# Side-chain replacements in a minibinder against the ribonuclease P protein

The binder covers a mixed surface on the ribonuclease P protein component from Acidobacteriota. Strands and neighbouring helices present aromatic and other uncharged side chains, bordered by many arginines and lysines. Against this surface the 64-residue minibinder lays two helices and the loops at either end of its chain.

Target sequence: MYADLRLRKHADFQSVYGRSRKQHARQMAYFFAPREDEGTGPRVGLTVGKVMGKAHDRNRIKRRLRAAIRANAALLTSPVDVILHPRRSVLEVEFEKLKADVADVFRAVQRSASRARS

Starting binder sequence: NPDANDPGDREAMRGMDKYVARVRALRRAKANGVPMSDEELKRRKDILFRIYAPYFLSDEDDEQ

Structure prediction before any mutation:
Amino acid sequence: MYADLRLRKHADFQSVYGRSRKQHARQMAYFFAPREDEGTGPRVGLTVGKVMGKAHDRNRIKRRLRAAIRANAALLTSPVDVILHPRRSVLEVEFEKLKADVADVFRAVQRSASRARS
Amino acid sequence: NPDANDPGDREAMRGMDKYVARVRALRRAKANGVPMSDEELKRRKDILFRIYAPYFLSDEDDEQ
């Protein structure tokens, strides 16, 4: 289940930020790096800080993005940690578009993770 | 840049970029020989995380 694959620990977020470069996509910026523990699956975390707006808006961004992540979970199979930084446009974008944009991010991350192993 | 069109997105990206730069600078300093134990590095990263918390903490992240 997606909830069991979430990146949760602040130290893991800090490690990803220190080992990666910001990448840009249509609805979000993102970061990723190989997992540093012994786990074999991907983990995906969200960063929606208080500066992004009121709690209702932040919760809506989180809900919409988590649904899009869940819909695309099969696209990530490598042991990689991914952090998504959504833009406020996630509040208003059509959900099918949001799902497609998350899929593009996950495909790019998976391609990069697969090539680094060869 | 899409971030330039929304004041909230601009503020979030500015704060996050500063945080990332400071974390990277700490890691680079240790790698370049500045004497710093693993515990001291962790302590300094935790301080930075608290300073920049408004840019990435959510209510569920406060449960730690």

All structures and outcomes described here are computed predictions, and none has been checked by experiment. Each step compares a variant with the parent sequence, meaning the best design up to that point.

## 1. M16Y/R24K

M16Y/R24K leaves the design a weaker predicted binder. In the binder's first helix, Met16 rests against target Tyr17 and His85, while Arg24 hydrogen-bonds to the backbone of target Ser20. The variant cannot be placed reliably on the target, and neither replacement can be blamed alone. The starting sequence remains the parent.

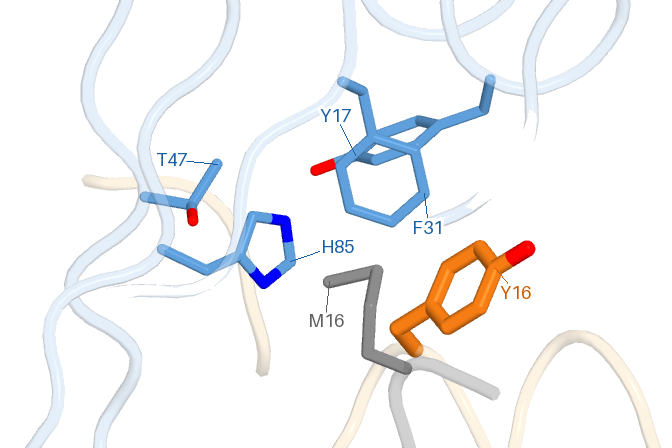
M16Y, with the old side chain in gray, the new one in orange, and target Tyr17, Phe31, Thr47 and His85 in blue. In every panel, a dashed line is a polar contact in that particular model; the text counts only contacts that most of the models share.

## 2. R27Q

The R27Q variant, set against the parent sequence, is predicted to bind more strongly. Binder Arg27, in the first helix, touches target Gly18 but lies near the positive charge of target Arg19. Glutamine hydrogen-bonds to the Gly18 backbone, and probably helps by exchanging repulsion for a neutral polar contact. Binder Phe49 also gains contact with target Phe13. R27Q is carried forward.

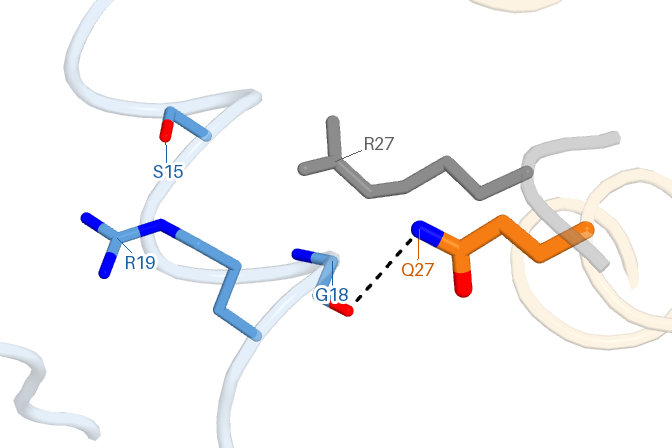
R27Q beside target Ser15, Gly18 and Arg19.

## 3. M16R

After M16R, the binder is expected to hold the target far more loosely than the parent sequence does. Binder Met16 lies against target Phe31 and His85 in this parent, whereas the variant has no dependable modelled placement. A charged group is probably costly to bury among these rings, and the replacement is dropped.

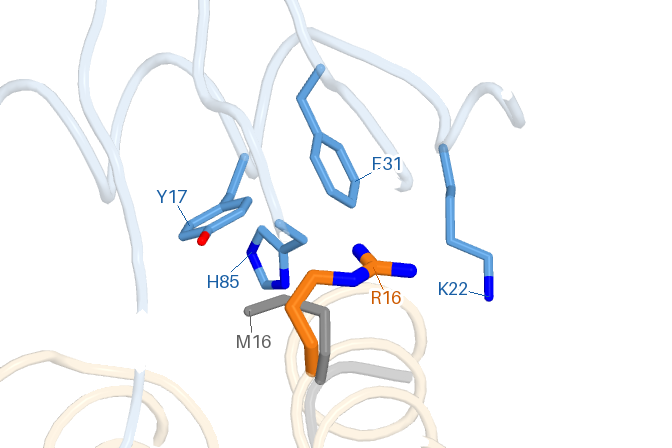
M16R among target Tyr17, Lys22, Phe31 and His85.

## 4. R24D

With R24D installed, the design is predicted to be an equivalent binder. Binder Arg24 hydrogen-bonds to the backbone of target Ser20, while aspartate finds no lasting partner. A backbone hydrogen bond between binder Pro54 and target Val51 also disappears. Tolerance of this charge reversal suggests that the arginine contributes little overall. The parent is unchanged.

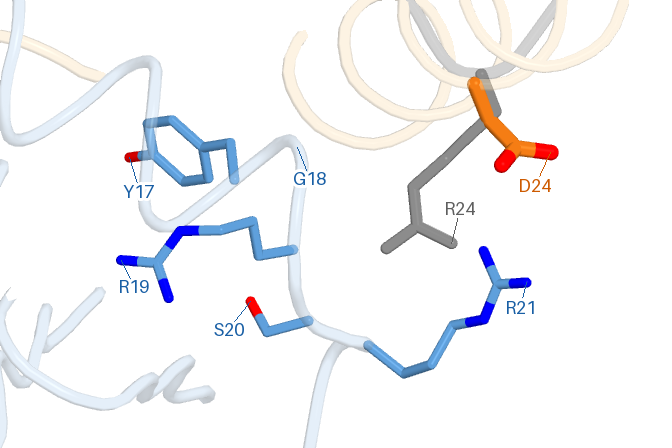
R24D alongside the target segment from Tyr17 to Arg21.

## 5. D9Y

With D9Y, the modelled association seems to improve. Binder Asp9, early in the first helix, touches target Arg87 and Arg88 and hydrogen-bonds to the latter's backbone. Tyrosine instead lies against target Met52, Pro86 and Arg87 and hydrogen-bonds to the backbone of target Ala29. Its broad ring and longer reach plausibly outweigh the accompanying losses, including the salt bridge from binder Asp6 to target Arg88. D9Y joins the parent sequence.

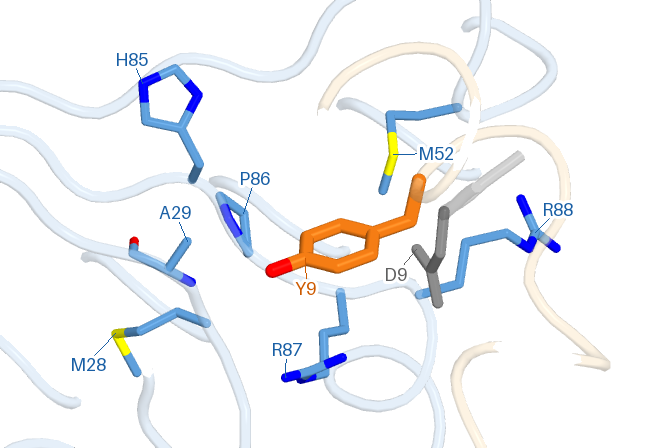
D9Y with target Ala29, Met52, Pro86, Arg87 and Arg88.

## 6. R24H/L57F

Predicted affinity following R24H/L57F, with the parent sequence as reference, increases. Binder His24 keeps the hydrogen bond to the target's Ser20 backbone, adds one to its Tyr17 backbone, and likely eases repulsion from its Arg21. In the loop after the binder's second helix, Phe57 retains leucine's contacts with target Phe13 and Thr47 and also reaches target His10, as befits a larger aromatic group. Either replacement could account for the gain, and both are kept.

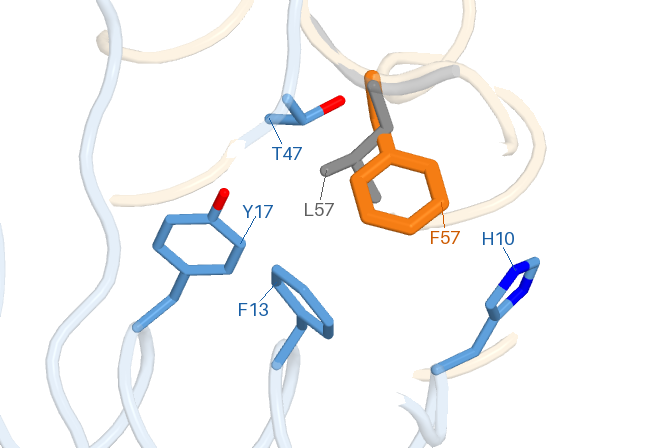
L57F with target His10, Phe13, Tyr17 and Thr47.

## 7. E60Y

E60Y leaves the binder with weaker computed binding. Glu60, in the binder's C-terminal loop, forms a salt bridge with target Arg66; tyrosine only grazes target Arg8, His10 and Leu46. Binder Phe56 and Phe57 also lose their respective contacts with target His85 and Thr47, suggesting that the bulky ring disturbs nearby packing. The parent keeps glutamate.

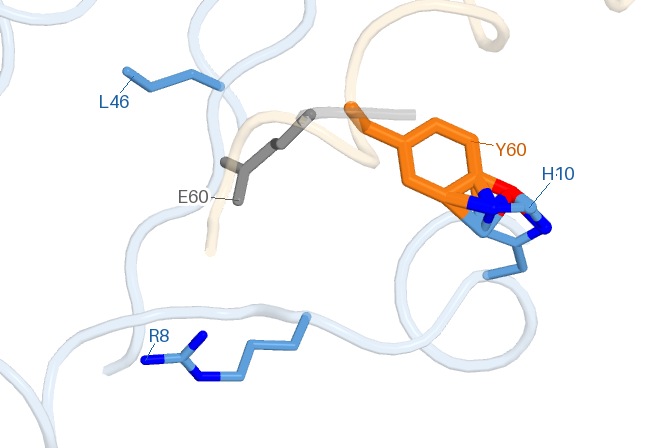
E60Y near target Arg8, His10 and Leu46, with the old binder superimposed on the new pose.

## 8. D46F

Set against the parent sequence, the D46F variant is a much weaker predicted binder. Asp46, in the binder's second helix, only brushes target Gln14, and phenylalanine makes no persistent contact. Elsewhere, binder Met16 and Val20 lose contact with target Phe31, although binder Tyr9 and Tyr19 gain interactions. The first helix may sit differently, but the local contacts do not explain so large a loss. D46F is discarded.

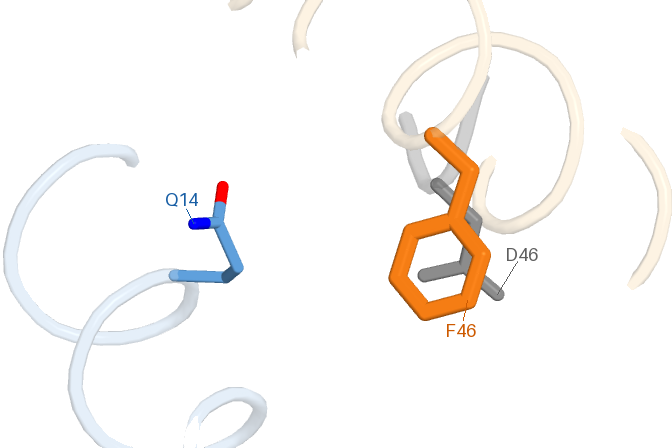
D46F and target Gln14.

## 9. E60P

After E60P, the binder is expected to hold on about as tightly as the parent sequence does. Proline gives up the salt bridge to target Arg66 and settles against target Phe13. Either the new contact compensates or the bridge is worth little, so charge loss alone is unlikely to explain E60Y. The parent stays as it is.

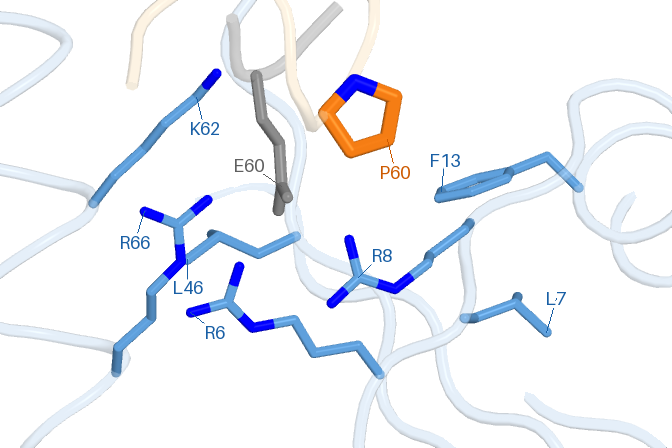
E60P with target residues including Phe13, Leu46, Lys62 and Arg66.

## 10. Y55L

With Y55L installed, the binder is computed to be equivalent to its parent. At this position in the second helix, both tyrosine and leucine make only glancing contact with target Gly49 and Val51. The ring apparently has little interface to lose, and Y55L is not adopted.

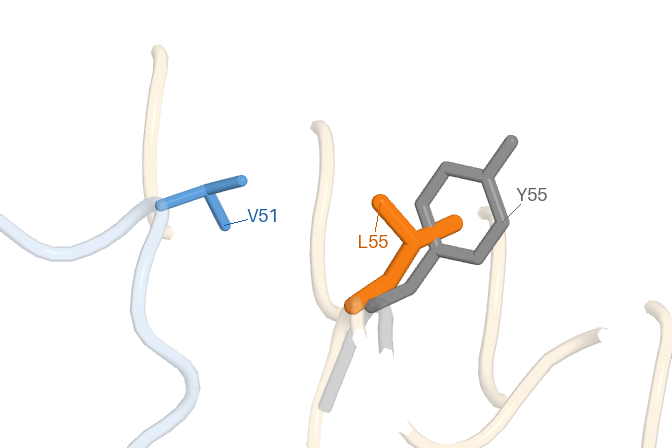
Y55L next to target Val51.

## 11. M16L

With M16L, predicted association with the target seems to improve. Leucine preserves methionine's contacts with target Phe31 and His85 and adds target Tyr17, while binder Asp61 gains a salt bridge to target Arg8. A branched, less flexible hydrophobic side chain may fit these rings more snugly, without the bulk of tyrosine or the charge of arginine. M16L enters the parent sequence.

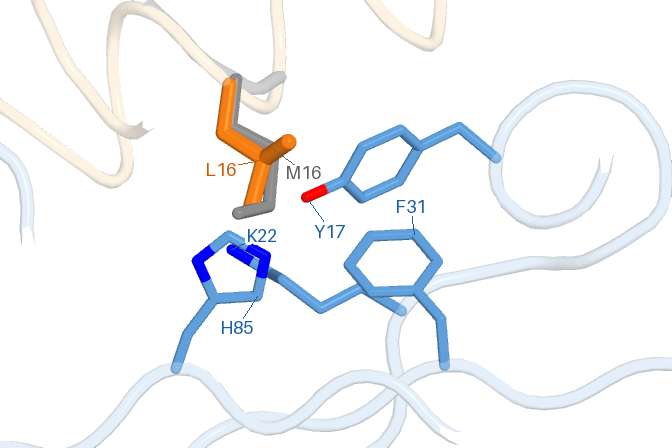
M16L among target Tyr17, Lys22, Phe31 and His85.

## 12. E11D

Computed affinity following E11D is maintained. Glu11, in the binder's first helix, leans on target Val51, which the shorter aspartate scarcely reaches. That contact appears to matter little, and the parent is retained.

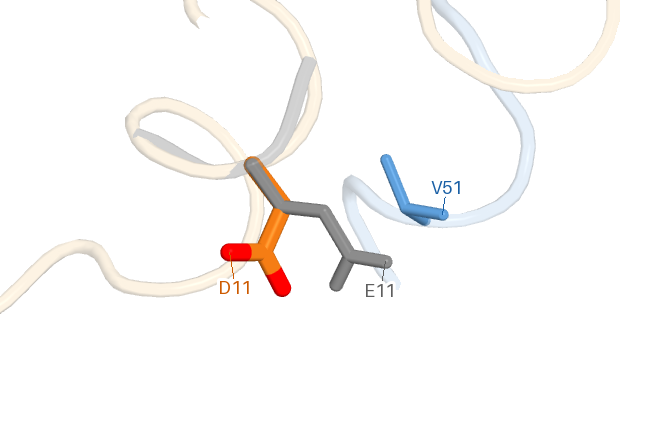
E11D beside target Val51.

## 13. D6E/D17N

D6E/D17N leaves the design an equally good predicted binder. In the binder's N-terminal loop, Glu6 keeps aspartate's hydrogen bond to the backbone of target Arg88 and adds contact with target Arg87. In its first helix, Asn17 trades a salt bridge with target Lys22 for a hydrogen bond. Both conservative replacements may be neutral, or their effects may cancel. Neither is kept.

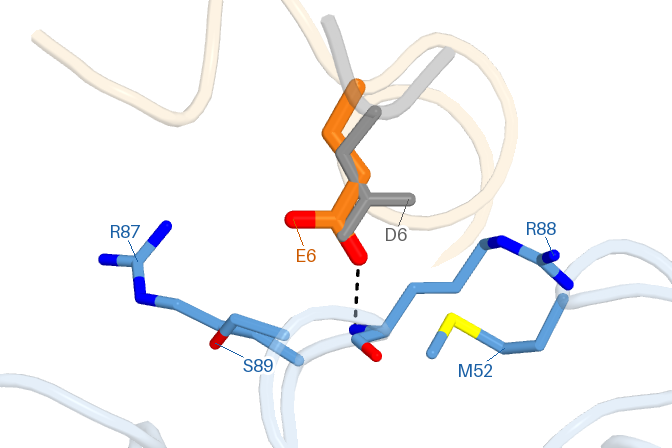
D6E with target Met52, Arg87, Arg88 and Ser89.

## 14. E11Y/M13L

The E11Y/M13L variant, set against the parent sequence, is modelled as an equivalent binder. Binder Tyr11 touches target Val51 as glutamate does. Binder Leu13 loses methionine's contact with target His85 and only skims target Lys22 and Ala29. Binder Tyr9 picks up contacts with His85, which may compensate. The pair is not carried forward.

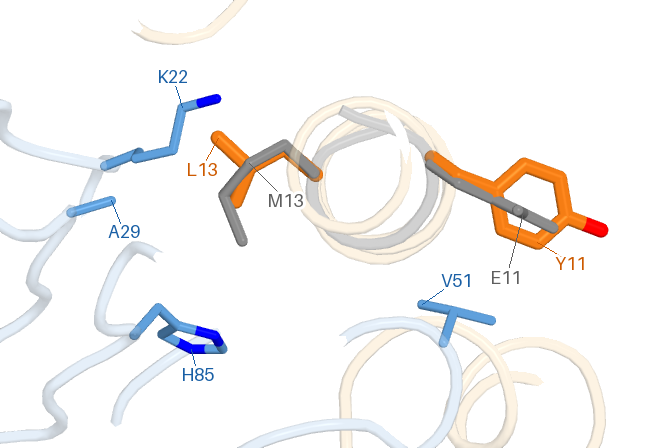
E11Y/M13L with target Lys22, Ala29, Val51 and His85.

## 15. E60S

After E60S, the binder is predicted to hold the target about as tightly as before. In the current parent, Glu60 forms salt bridges with target Arg6 and Arg66 and also contacts target Leu46 and Lys62. Serine hardly reaches Lys62 and Arg66, and the bridge from binder Asp61 to target Arg8 is lost too. These charge pairs may barely repay the cost of shedding water and ordering a loop. The parent stands.

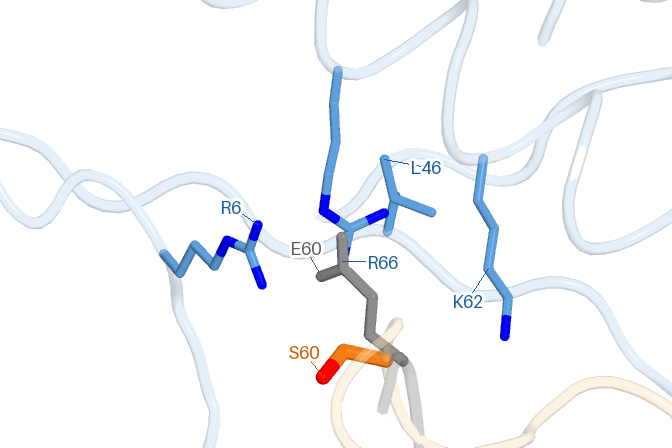
E60S near target Arg6, Leu46, Lys62 and Arg66.

## 16. G8S

With G8S installed, the design is expected to prove an equivalent binder. Gly8, in the binder's first helix, has only marginal contact with target Val51 and Met52. Serine hydrogen-bonds to the Val51 backbone and touches Met52, and further contacts appear elsewhere. The contacts do not explain the lack of a gain, and G8S is left out.

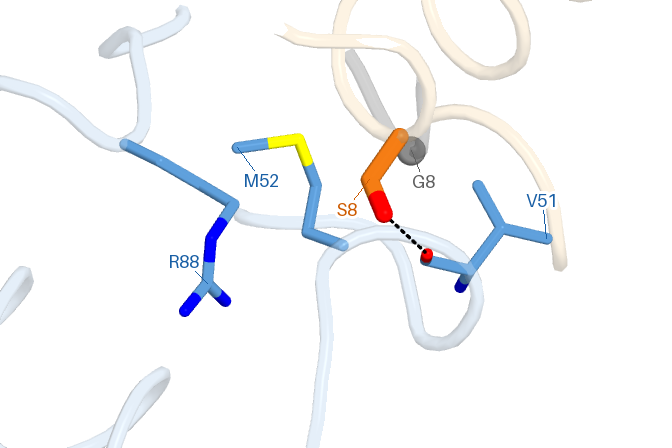
G8S beside target Val51 and Met52.

## The resulting design

The best design overall carries D9Y/M16L/R24H/R27Q/L57F. It is predicted to bind far better than the starting sequence, and its interface is modelled with confidence.

Final binder sequence: NPDANDPGYREAMRGLDKYVARVHALQRAKANGVPMSDEELKRRKDILFRIYAPYFFSDEDDEQ

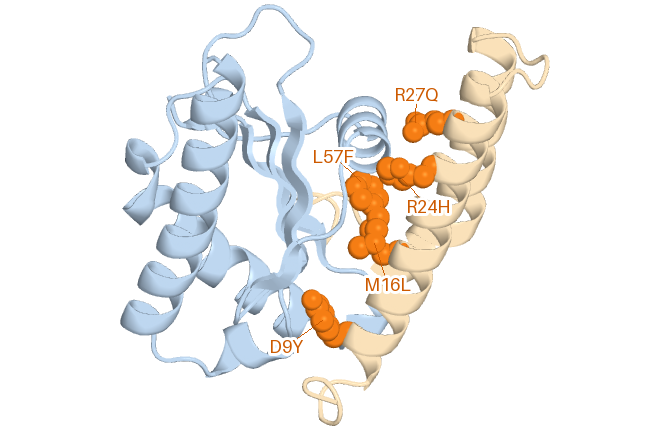
The whole final complex, with the target in pale blue, the binder in pale orange and the replaced side chains as orange spheres.

## What the target asks of a binder

The predictions favor hydrophobic packing supported by hydrogen bonds to the target backbone. Binder position 16 does best with leucine against target Tyr17, Phe31 and His85, a patch also covered by binder Val20 and Phe56. Position 9 favors a tyrosine that packs and reaches the backbone of target Ala29, and position 27 a neutral polar side chain beside target Gly18. Binder His24 and Phe57 are favored as a pair, the first bonding to backbone and the second meeting target His10, Phe13 and Thr47.

Although the target is rich in positive charge, the salt bridges from binder position 60 appear dispensable, and positions 8, 11 and 55 tolerate the replacements tried. The predictions argue against arginine, and possibly tyrosine, at binder position 16, against arginine at 27, and against tyrosine at 60 or phenylalanine at 46, even though that last position hardly meets the target.